# Nanobody substitutions against PqqD

The target is the pyrroloquinoline quinone biosynthesis peptide chaperone PqqD from Pseudomonadota.

Target sequence: MTSPTLPTPEHRYVINPLFLFRWEASQNAHVLLYPEGVVKLNASAASILKLCNGTYNVTQMVDHLSERYDGSPRELIGQSLIKFLEAADAKGWINAVA

Starting nanobody, numbered sequentially: QVQLVQSGGGLVQAGGSLRLSCAASVRVSSIIAIGWYRQAPGKQRELVADINIFGAINYADSGKGRFTISRDNAKNTVYLQMNRLKPEDTAVYYCHAQLGWTVDDGAWGQGTQVTVSS

The predicted pose of the binder on its target:
């Protein structure tokens, strides 16, 4: 057990290299492809995963999502982002990086 | 488990209005998005409107400009106000909640018949 398992403002994330993230027209959805199957993502998950490329820390992800969803309170966007990052990390979809 | 309880359907004359309600149970942290679908006889179920986890609203073209979705976050209740109803709006309307991050992680309400007579 370690303290770094929770998202912090400075964390950056990448999609776990075991997955290929792409739009799949036959599924009408973004997907994570892996050797034993496929994860069919909803639109909100896909929006966040597009930012999980090692470029942005959590604070910067909130900035980008706030611009995209400019009618939404920044607090709601941040809470929603943290909820996603915790779940995706637990499922092994993403990894925290330095 | 999340339960979705719908109310507000019925029979209305063309040009009339109805307001649908959908109340979710107390699993607030499990609800990623919530909204409305409809299914007319012999047709596939189609999106009408939803509100995602970021609070963004999406409307299908069929009701755009006539239908308004709203959400009371404290009650986990979503409403669909349907104005200027047309006979082609006749369908069973279903509330749907996304409980997770994949497209299949959802729950459906029991359905409410909306019938618009000419």
């Amino acid at each position: 057990m370690t303290s770094p398992t929770l998202p912090t403002p400075e964390h950056r994330y990448v999609i776990n290299p075991l997955f290929l993230f792409r739009w799949e027209a036959s599924q009408n959805a973004h997907v994570l492809l892996y050797p034993e199957g496929v994860v069919k993502l909803n639109a909100s998950a896909a929006s966040i995963l597009k930012l999980c490329n090692g470029t942005y820390n959590v604070t910067q992800m909130v900035d980008h999502l706030s611009e995209r969803y400019d009618g939404s309170p920044r607090e709601l966007i941040g809470q929603s982002l943290i909820k996603f990052l915790e779940a995706a990390d637990a499922k092994g979809w993403i990894n925290a990086v330095a | 488990q999340v339960q979705l309880v719908q109310s507000g359907g019925g029979l209305v004359q063309a040009g009339g209005s109805l307001r649908l309600s959908c109340a979710a149970s107390v699993r607030v942290s499990s609800i990623i998005a919530i909204g409305w679908y409809r299914q007319a006889p012999g047709k596939q179920r189609e999106l009408v409107a939803d509100i995602n986890i970021f609070g963004a609203i999406n409307y299908a073209d069929s009701g755009k400009g006539r239908f308004t979705i709203s959400r009371d976050n404290a009650k986990n209740t979503v409403y669909l106000q349907m104005n200027r109803l047309k006979p082609e709006d006749t369908a069973v309307y279903y509330c749907h909640a996304q409980l997770g991050w994949t497209v299949d992680d959802g729950a459906w309400g029991q359905g409410t018949q909306v019938t618009v007579s000419s």

All structures and binding outcomes here are predictions drawn from computed models, not measurements.

## G100N+T102E

In the nanobody's CDR3, G100 hydrogen-bonds through the backbone to target N42, and T102 rests on target W93. The pair of substitutions is predicted to be helpful, and this design becomes the parent. N100 keeps the backbone bond, and neighbouring W101 gains another to N42. E102 still meets W93 and adds a salt bridge to target K91. That charge pairing may contribute, though the substitutions arrive together.

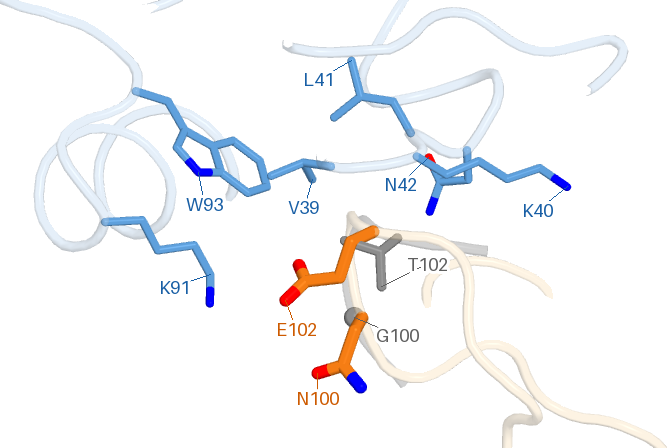
T102E and G100N near target N42, K91 and W93, with old side chains gray, new ones orange and target residues blue. Only one of the repeated predictions is pictured each time, with dashes for its possible hydrogen bonds; the discussion ignores those that don't recur across predictions.

## W101I

Binder W101 bonds to target N42 through the backbone and lays its indole against S44, A45, K83, F84 and W93. With isoleucine, the design is expected to be a much weaker binder. The model finds no reliable placement for it. Isoleucine is hydrophobic too, but probably too small to cover the same surface.

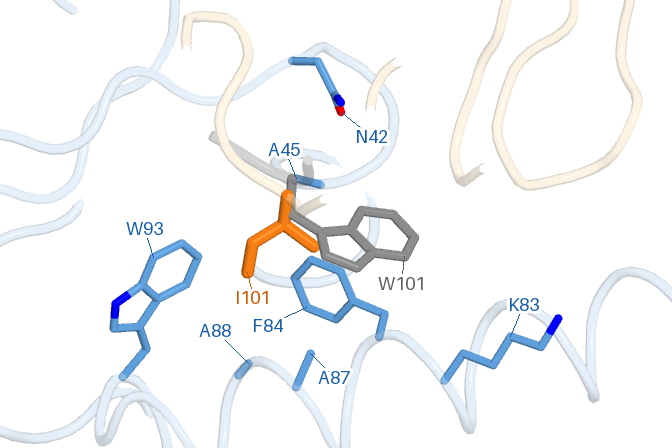
W101I beside target A45, K83, F84 and W93.

## S30Q+E102I

S30 in CDR1 only grazes target K83, while E102 pairs with K91 and touches W93. This design comes out far behind in the prediction. Q30 remains marginal, and I102 contacts target V39 and W93 without a salt bridge. A purely nonpolar group may sit poorly near the lysine, although S30Q could share the cost.

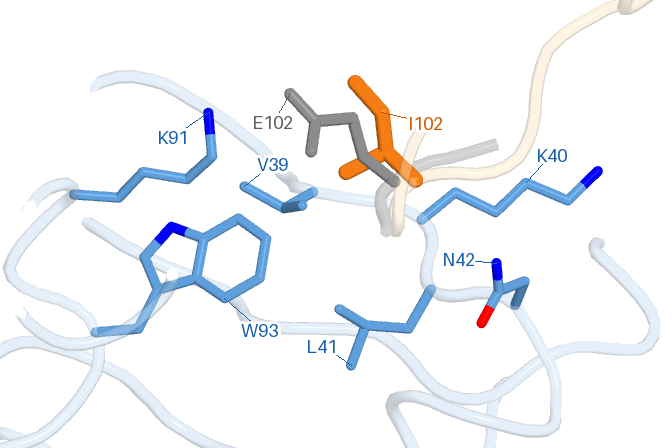
E102I among target V39, K91 and W93.

## I32L+G55S+N100G+E102Q

Binder I32 brushes target N42, and G55 in CDR2 brushes S72 and L76. N100 has its backbone bond to N42, and E102 its bridge to K91. Together the substitutions are predicted to be harmless, and the parent stays. L32 and S55 make little contact, G100 retains the bond, and Q102 lies against target V39 and W93. The salt bridge thus seems dispensable here, perhaps offset by a new hydrogen bond from binder Q98 to target S44.

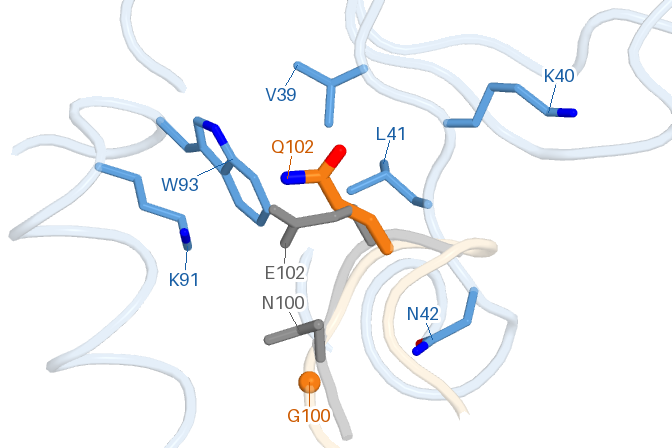
E102Q and N100G near target V39, N42, K91 and W93.

## E102R

The acidic E102 side chain sits against target K91 and W93. Arginine makes this a far poorer predicted binder. R102 contacts only target V39, and binder I53 loses its backbone bond to target S80. A positive charge near K91 is probably repelled, a harsher change than simply neutralizing the glutamate.

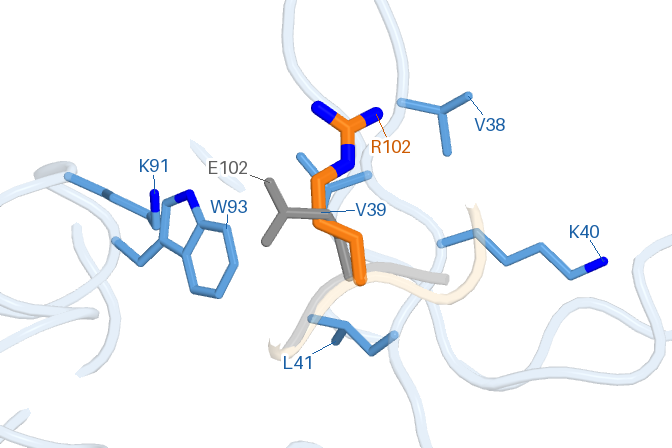
E102R with target V39, K40, K91 and W93.

## V28I+Q98E+N100G+E102T

V28 in CDR1 has no lasting target contact, and Q98 in CDR3 skims target N42. N100 bonds to N42, and E102 pairs with K91. The design comes out level in the prediction and is not carried forward. I28 stays clear, E98 hydrogen-bonds to N42, G100 keeps its bond, and T102 rests on W93. Binder S30 also gains a backbone bond to target K83. The new bonds may compensate for restoring the starting residues at 100 and 102.

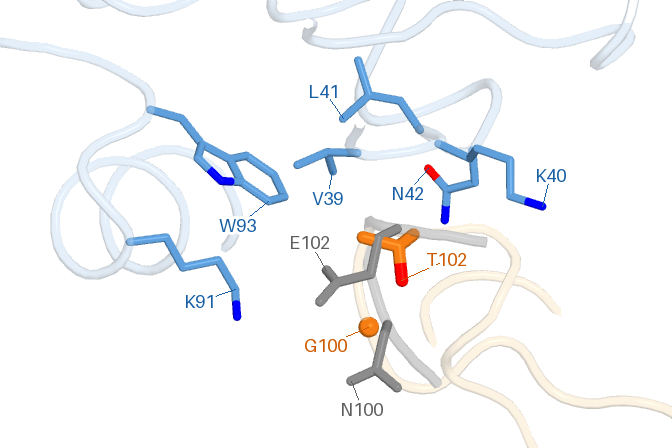
E102T and N100G near target N42, K91 and W93.

## I53Q+F54V+G55P+A56M

In CDR2, I53 packs against and bonds to target S80. F54 nestles among target S44, I48, L65, Y69, I77 and S80, with a backbone bond to S72. G55 skims S72 and L76, and A56 touches Y69.

The result is expected to be a weaker binder. Q53 hardly reaches S80, V54 meets only L76 and I77, P55 bonds to S72, and M56 stays on Y69. The nanobody shifts, and CDR3 loses some bonds to target N42. Valine probably underfills the phenylalanine's pocket, but its effect is not isolated.

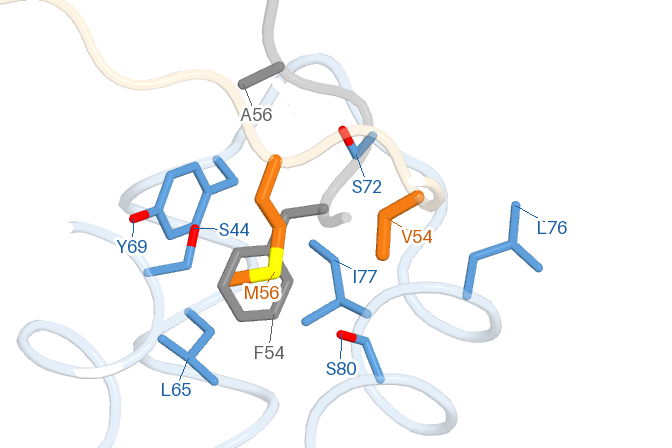
F54V and A56M among target L65, Y69, L76 and I77.

## S29N

S29 in CDR1 makes no persistent contact with PqqD. Asparagine is predicted to be harmless, and the parent is retained. N29 finds no partner either, as expected of a mild polar exchange outside the interface.

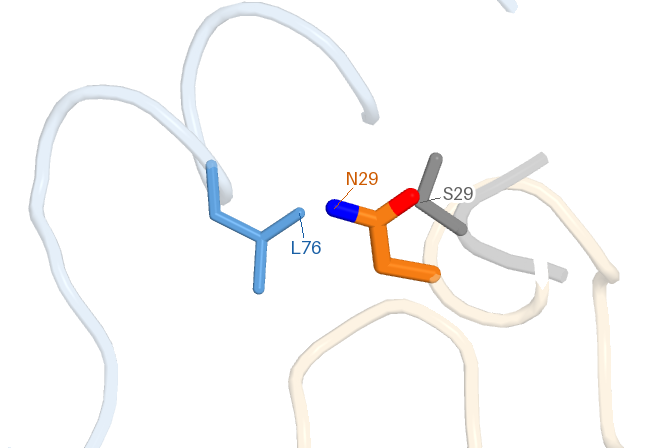
S29N with target L76.

## G106E

G106 lies late in CDR3, without a regular target contact. With glutamate, the design comes out ahead in the prediction and becomes the parent. E106 also stays off the target, and binder W101 loses its extra bond to target N42, so the contacts do not explain the gain. An effect on loop shape or overall charge is possible.

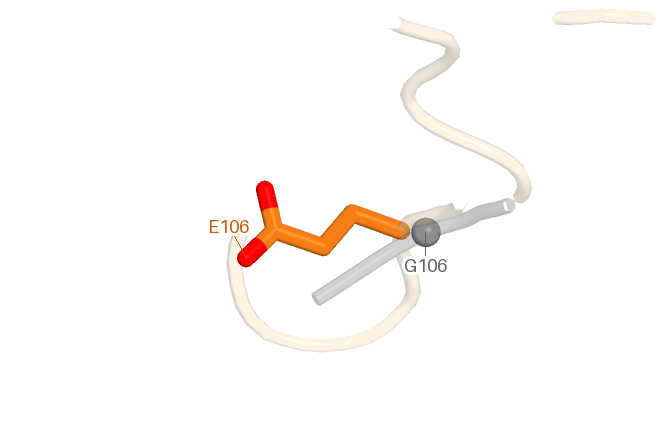
G106E, with no target residue close enough to be drawn.

## Q98E

Binder Q98 lies at the edge of target N42. This design is neither a better nor a poorer predicted binder, so glutamine stays. E98 forms a hydrogen bond to N42, but the cost of taking a carboxylate partly out of water may cancel the benefit.

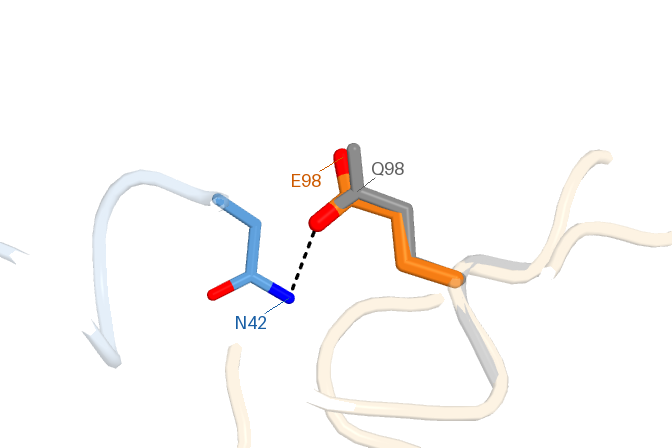
Q98E beside target N42.

## I53L+F54W+N100W+V103K

Binder I53 holds target S80, F54 fills its pocket between helices, and N100 bonds to N42. V103 pairs backbone to backbone with K40 in a target strand and lies along K40, L41 and N42. The combination is predicted to be very harmful. No dependable binding arrangement emerges. The tryptophans may crowd the interface, and K103 may be repelled by K40, but these explanations cannot be separated.

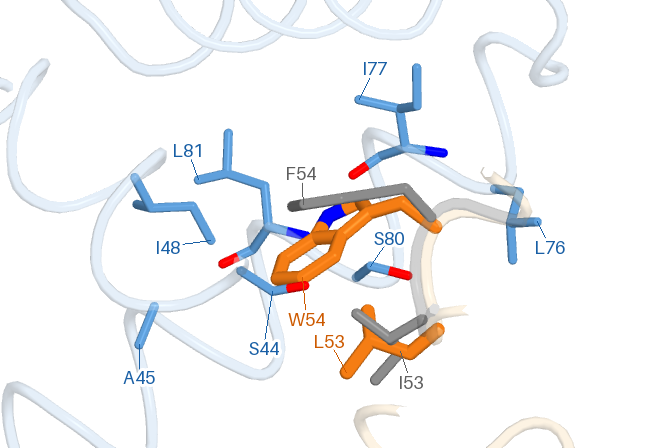
F54W and I53L, laid onto the parent's pose, near target I48, I77 and S80.

## I32Y

I32 in CDR1 makes glancing contact with target N42 and S44. Tyrosine leaves the design far behind in the prediction. Y32 finds no stable target contact, and binder W101 loses its hold on target K83. With these CDR1 neighbours, the larger ring may disturb the adjacent CDR3.

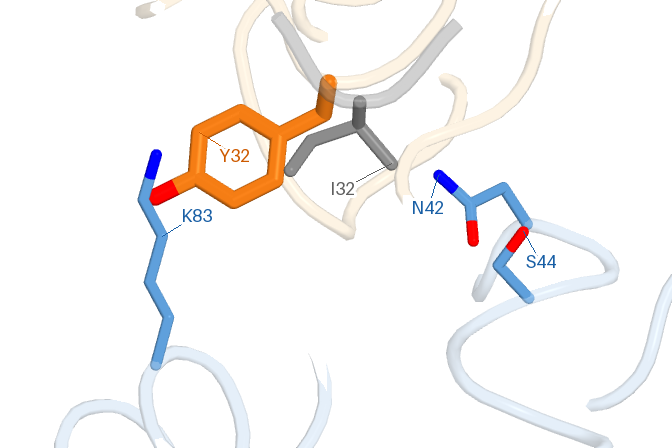
I32Y near target N42, S44 and K83.

## I32Y+G55N

Binder I32 lightly touches target N42 and S44, as G55 does S72 and L76. This design is expected to be a much weaker binder. Y32 now leans on S44 and N55 on L76, while binder W101 trades target S44 and K83 for A87 and K91. The new contacts apparently do not repay the indole's displacement.

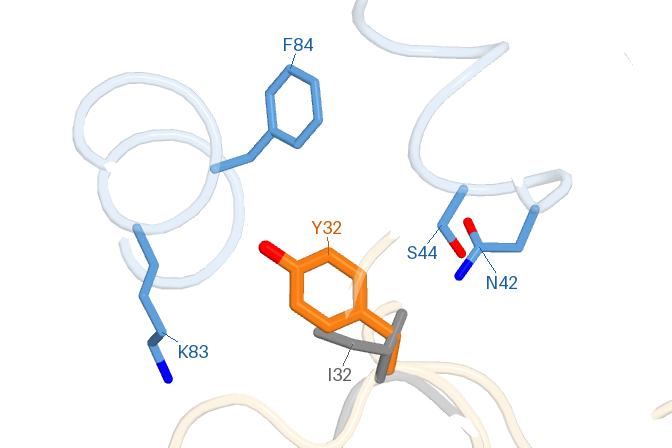
I32Y with target S44, K83 and F84.

## I53S+G55W+W101D+V103Y

In CDR2, I53 contacts target S80 and G55 skims S72 and L76. In CDR3, W101 covers the patch around target F84, and V103 pairs with K40. The design is a far poorer predicted binder. The model cannot place it with confidence. Replacing the indole with a small acid could suffice, given W101I, though the other substitutions may add to the loss.

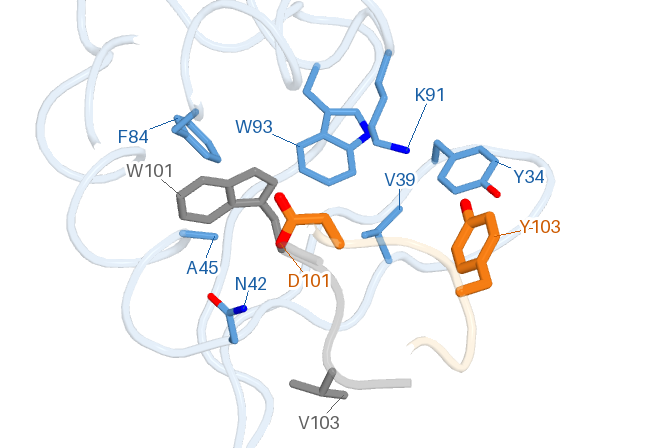
W101D and V103Y, laid onto the parent's pose, near target V39, N42, F84 and W93.

## S30T+G55L+Q98V+N100E

Binder S30, G55 and Q98 have only slight contacts, with target K83, S72/L76 and N42 respectively, and N100 bonds to N42. These substitutions are predicted to be strongly harmful. T30 and V98 remain marginal, E100 keeps the backbone bond, and L55 meets L76. However, binder F54 loses target L65, and W101 loses K83 while gaining I48. Reseating both aromatic anchors may be costly, but no single substitution can be blamed.

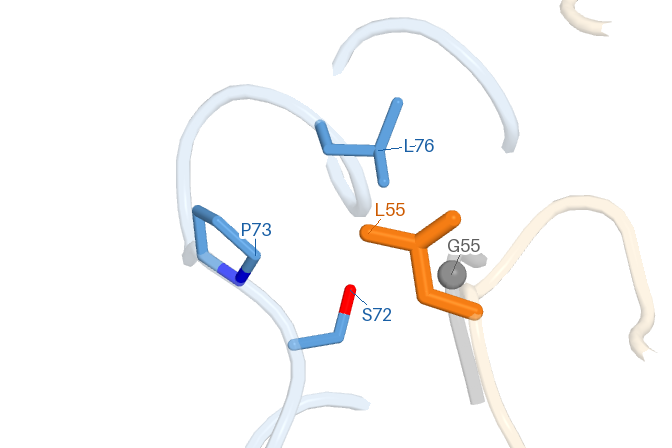
G55L beside target S72, P73 and L76.

## I31F+I32Y+A33G+N100G

In CDR1, I31 and A33 stay off the target, and I32 grazes target N42 and S44. N100 provides its backbone bond to N42. The design is expected to be a stronger binder and becomes the parent.

F31 and G33 make no lasting target contact, G100 keeps the bond, and Y32 now packs against target K83. Binder W101 exchanges target W93 for I48, and Q98 settles on N42. Binder D104 forms a salt bridge with target K40 as the E102 bridge to K91 disappears. Since I32Y alone is predicted to be very harmful, its companions evidently matter. The glycines may make room for the ring, although which substitution helps is unresolved.

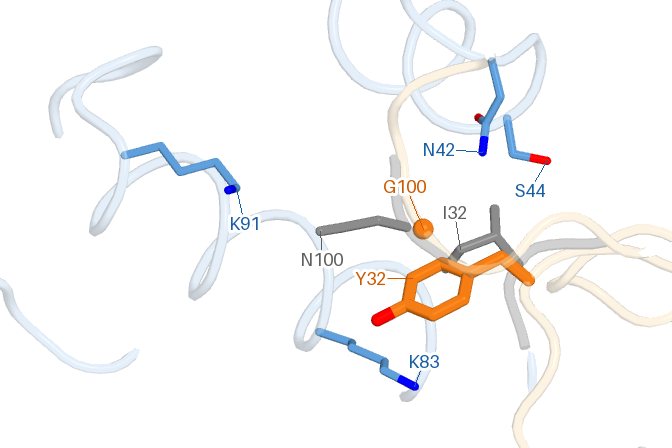
I32Y and N100G near target N42, S44 and K83.

## I53S+A56H+Q98H+W101E

Binder I53 contacts target S80, A56 meets Y69 and S72, and Q98 rests on N42. W101 spans target S44, A45, I48, K83 and F84. This design comes out far behind in the prediction, so the parent stays. S53 hydrogen-bonds to S44 and S80, H56 keeps Y69, and H98 scarcely touches N42. E101 contacts F84 and W93 and, like E102, pairs with target K91, while the D104 bridge is lost. The added polar contacts probably cannot replace the indole's broad packing, though W101E is not tested alone.

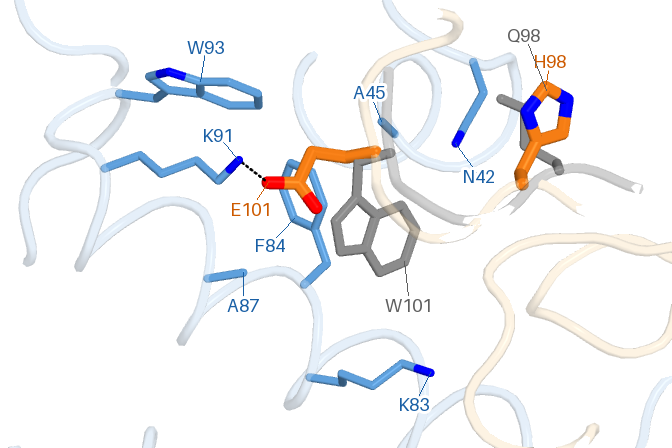
W101E and Q98H near target N42, F84, K91 and W93.

## What PqqD wants from a binder

The best design carries I31F+I32Y+A33G+T102E+G106E. It is a far better predicted binder than the start, with a confidently modelled interface.

Final sequence: QVQLVQSGGGLVQAGGSLRLSCAASVRVSSFYGIGWYRQAPGKQRELVADINIFGAINYADSGKGRFTISRDNAKNTVYLQMNRLKPEDTAVYYCHAQLGWEVDDEAWGQGTQVTVSS

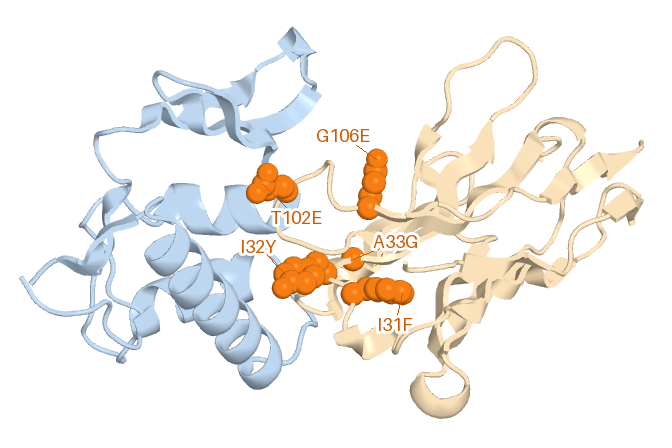
The final complex, with the target pale blue, the binder pale orange and side chains that differ from the start as orange spheres.

The predictions favor aromatic anchors in both CDR2 and CDR3. Binder W101 covers target A45, I48, K83 and F84, and every design replacing it falls far behind. Binder F54 sits among target I48, L65, Y69 and I77, flanked by I53 on target S80 and A56 on Y69. Its support is less direct, because it is never changed alone.

Backbone bonds from binder 100, 101 and V103 hold CDR3 along target K40 to N42, with glycine or asparagine suitable at 100. Binder D104 supplies an acid for target K40. At binder 102, the models accept glutamate or, alongside other changes, glutamine or threonine. Glutamate at 106 is favored for reasons the contacts leave open.

The predictions argue against a smaller residue at 101, a positive charge at 102 and, less certainly, isoleucine at 102 or a larger residue than serine at 55. They favor tyrosine at 32 only in the design that also carries F31, G33 and G100.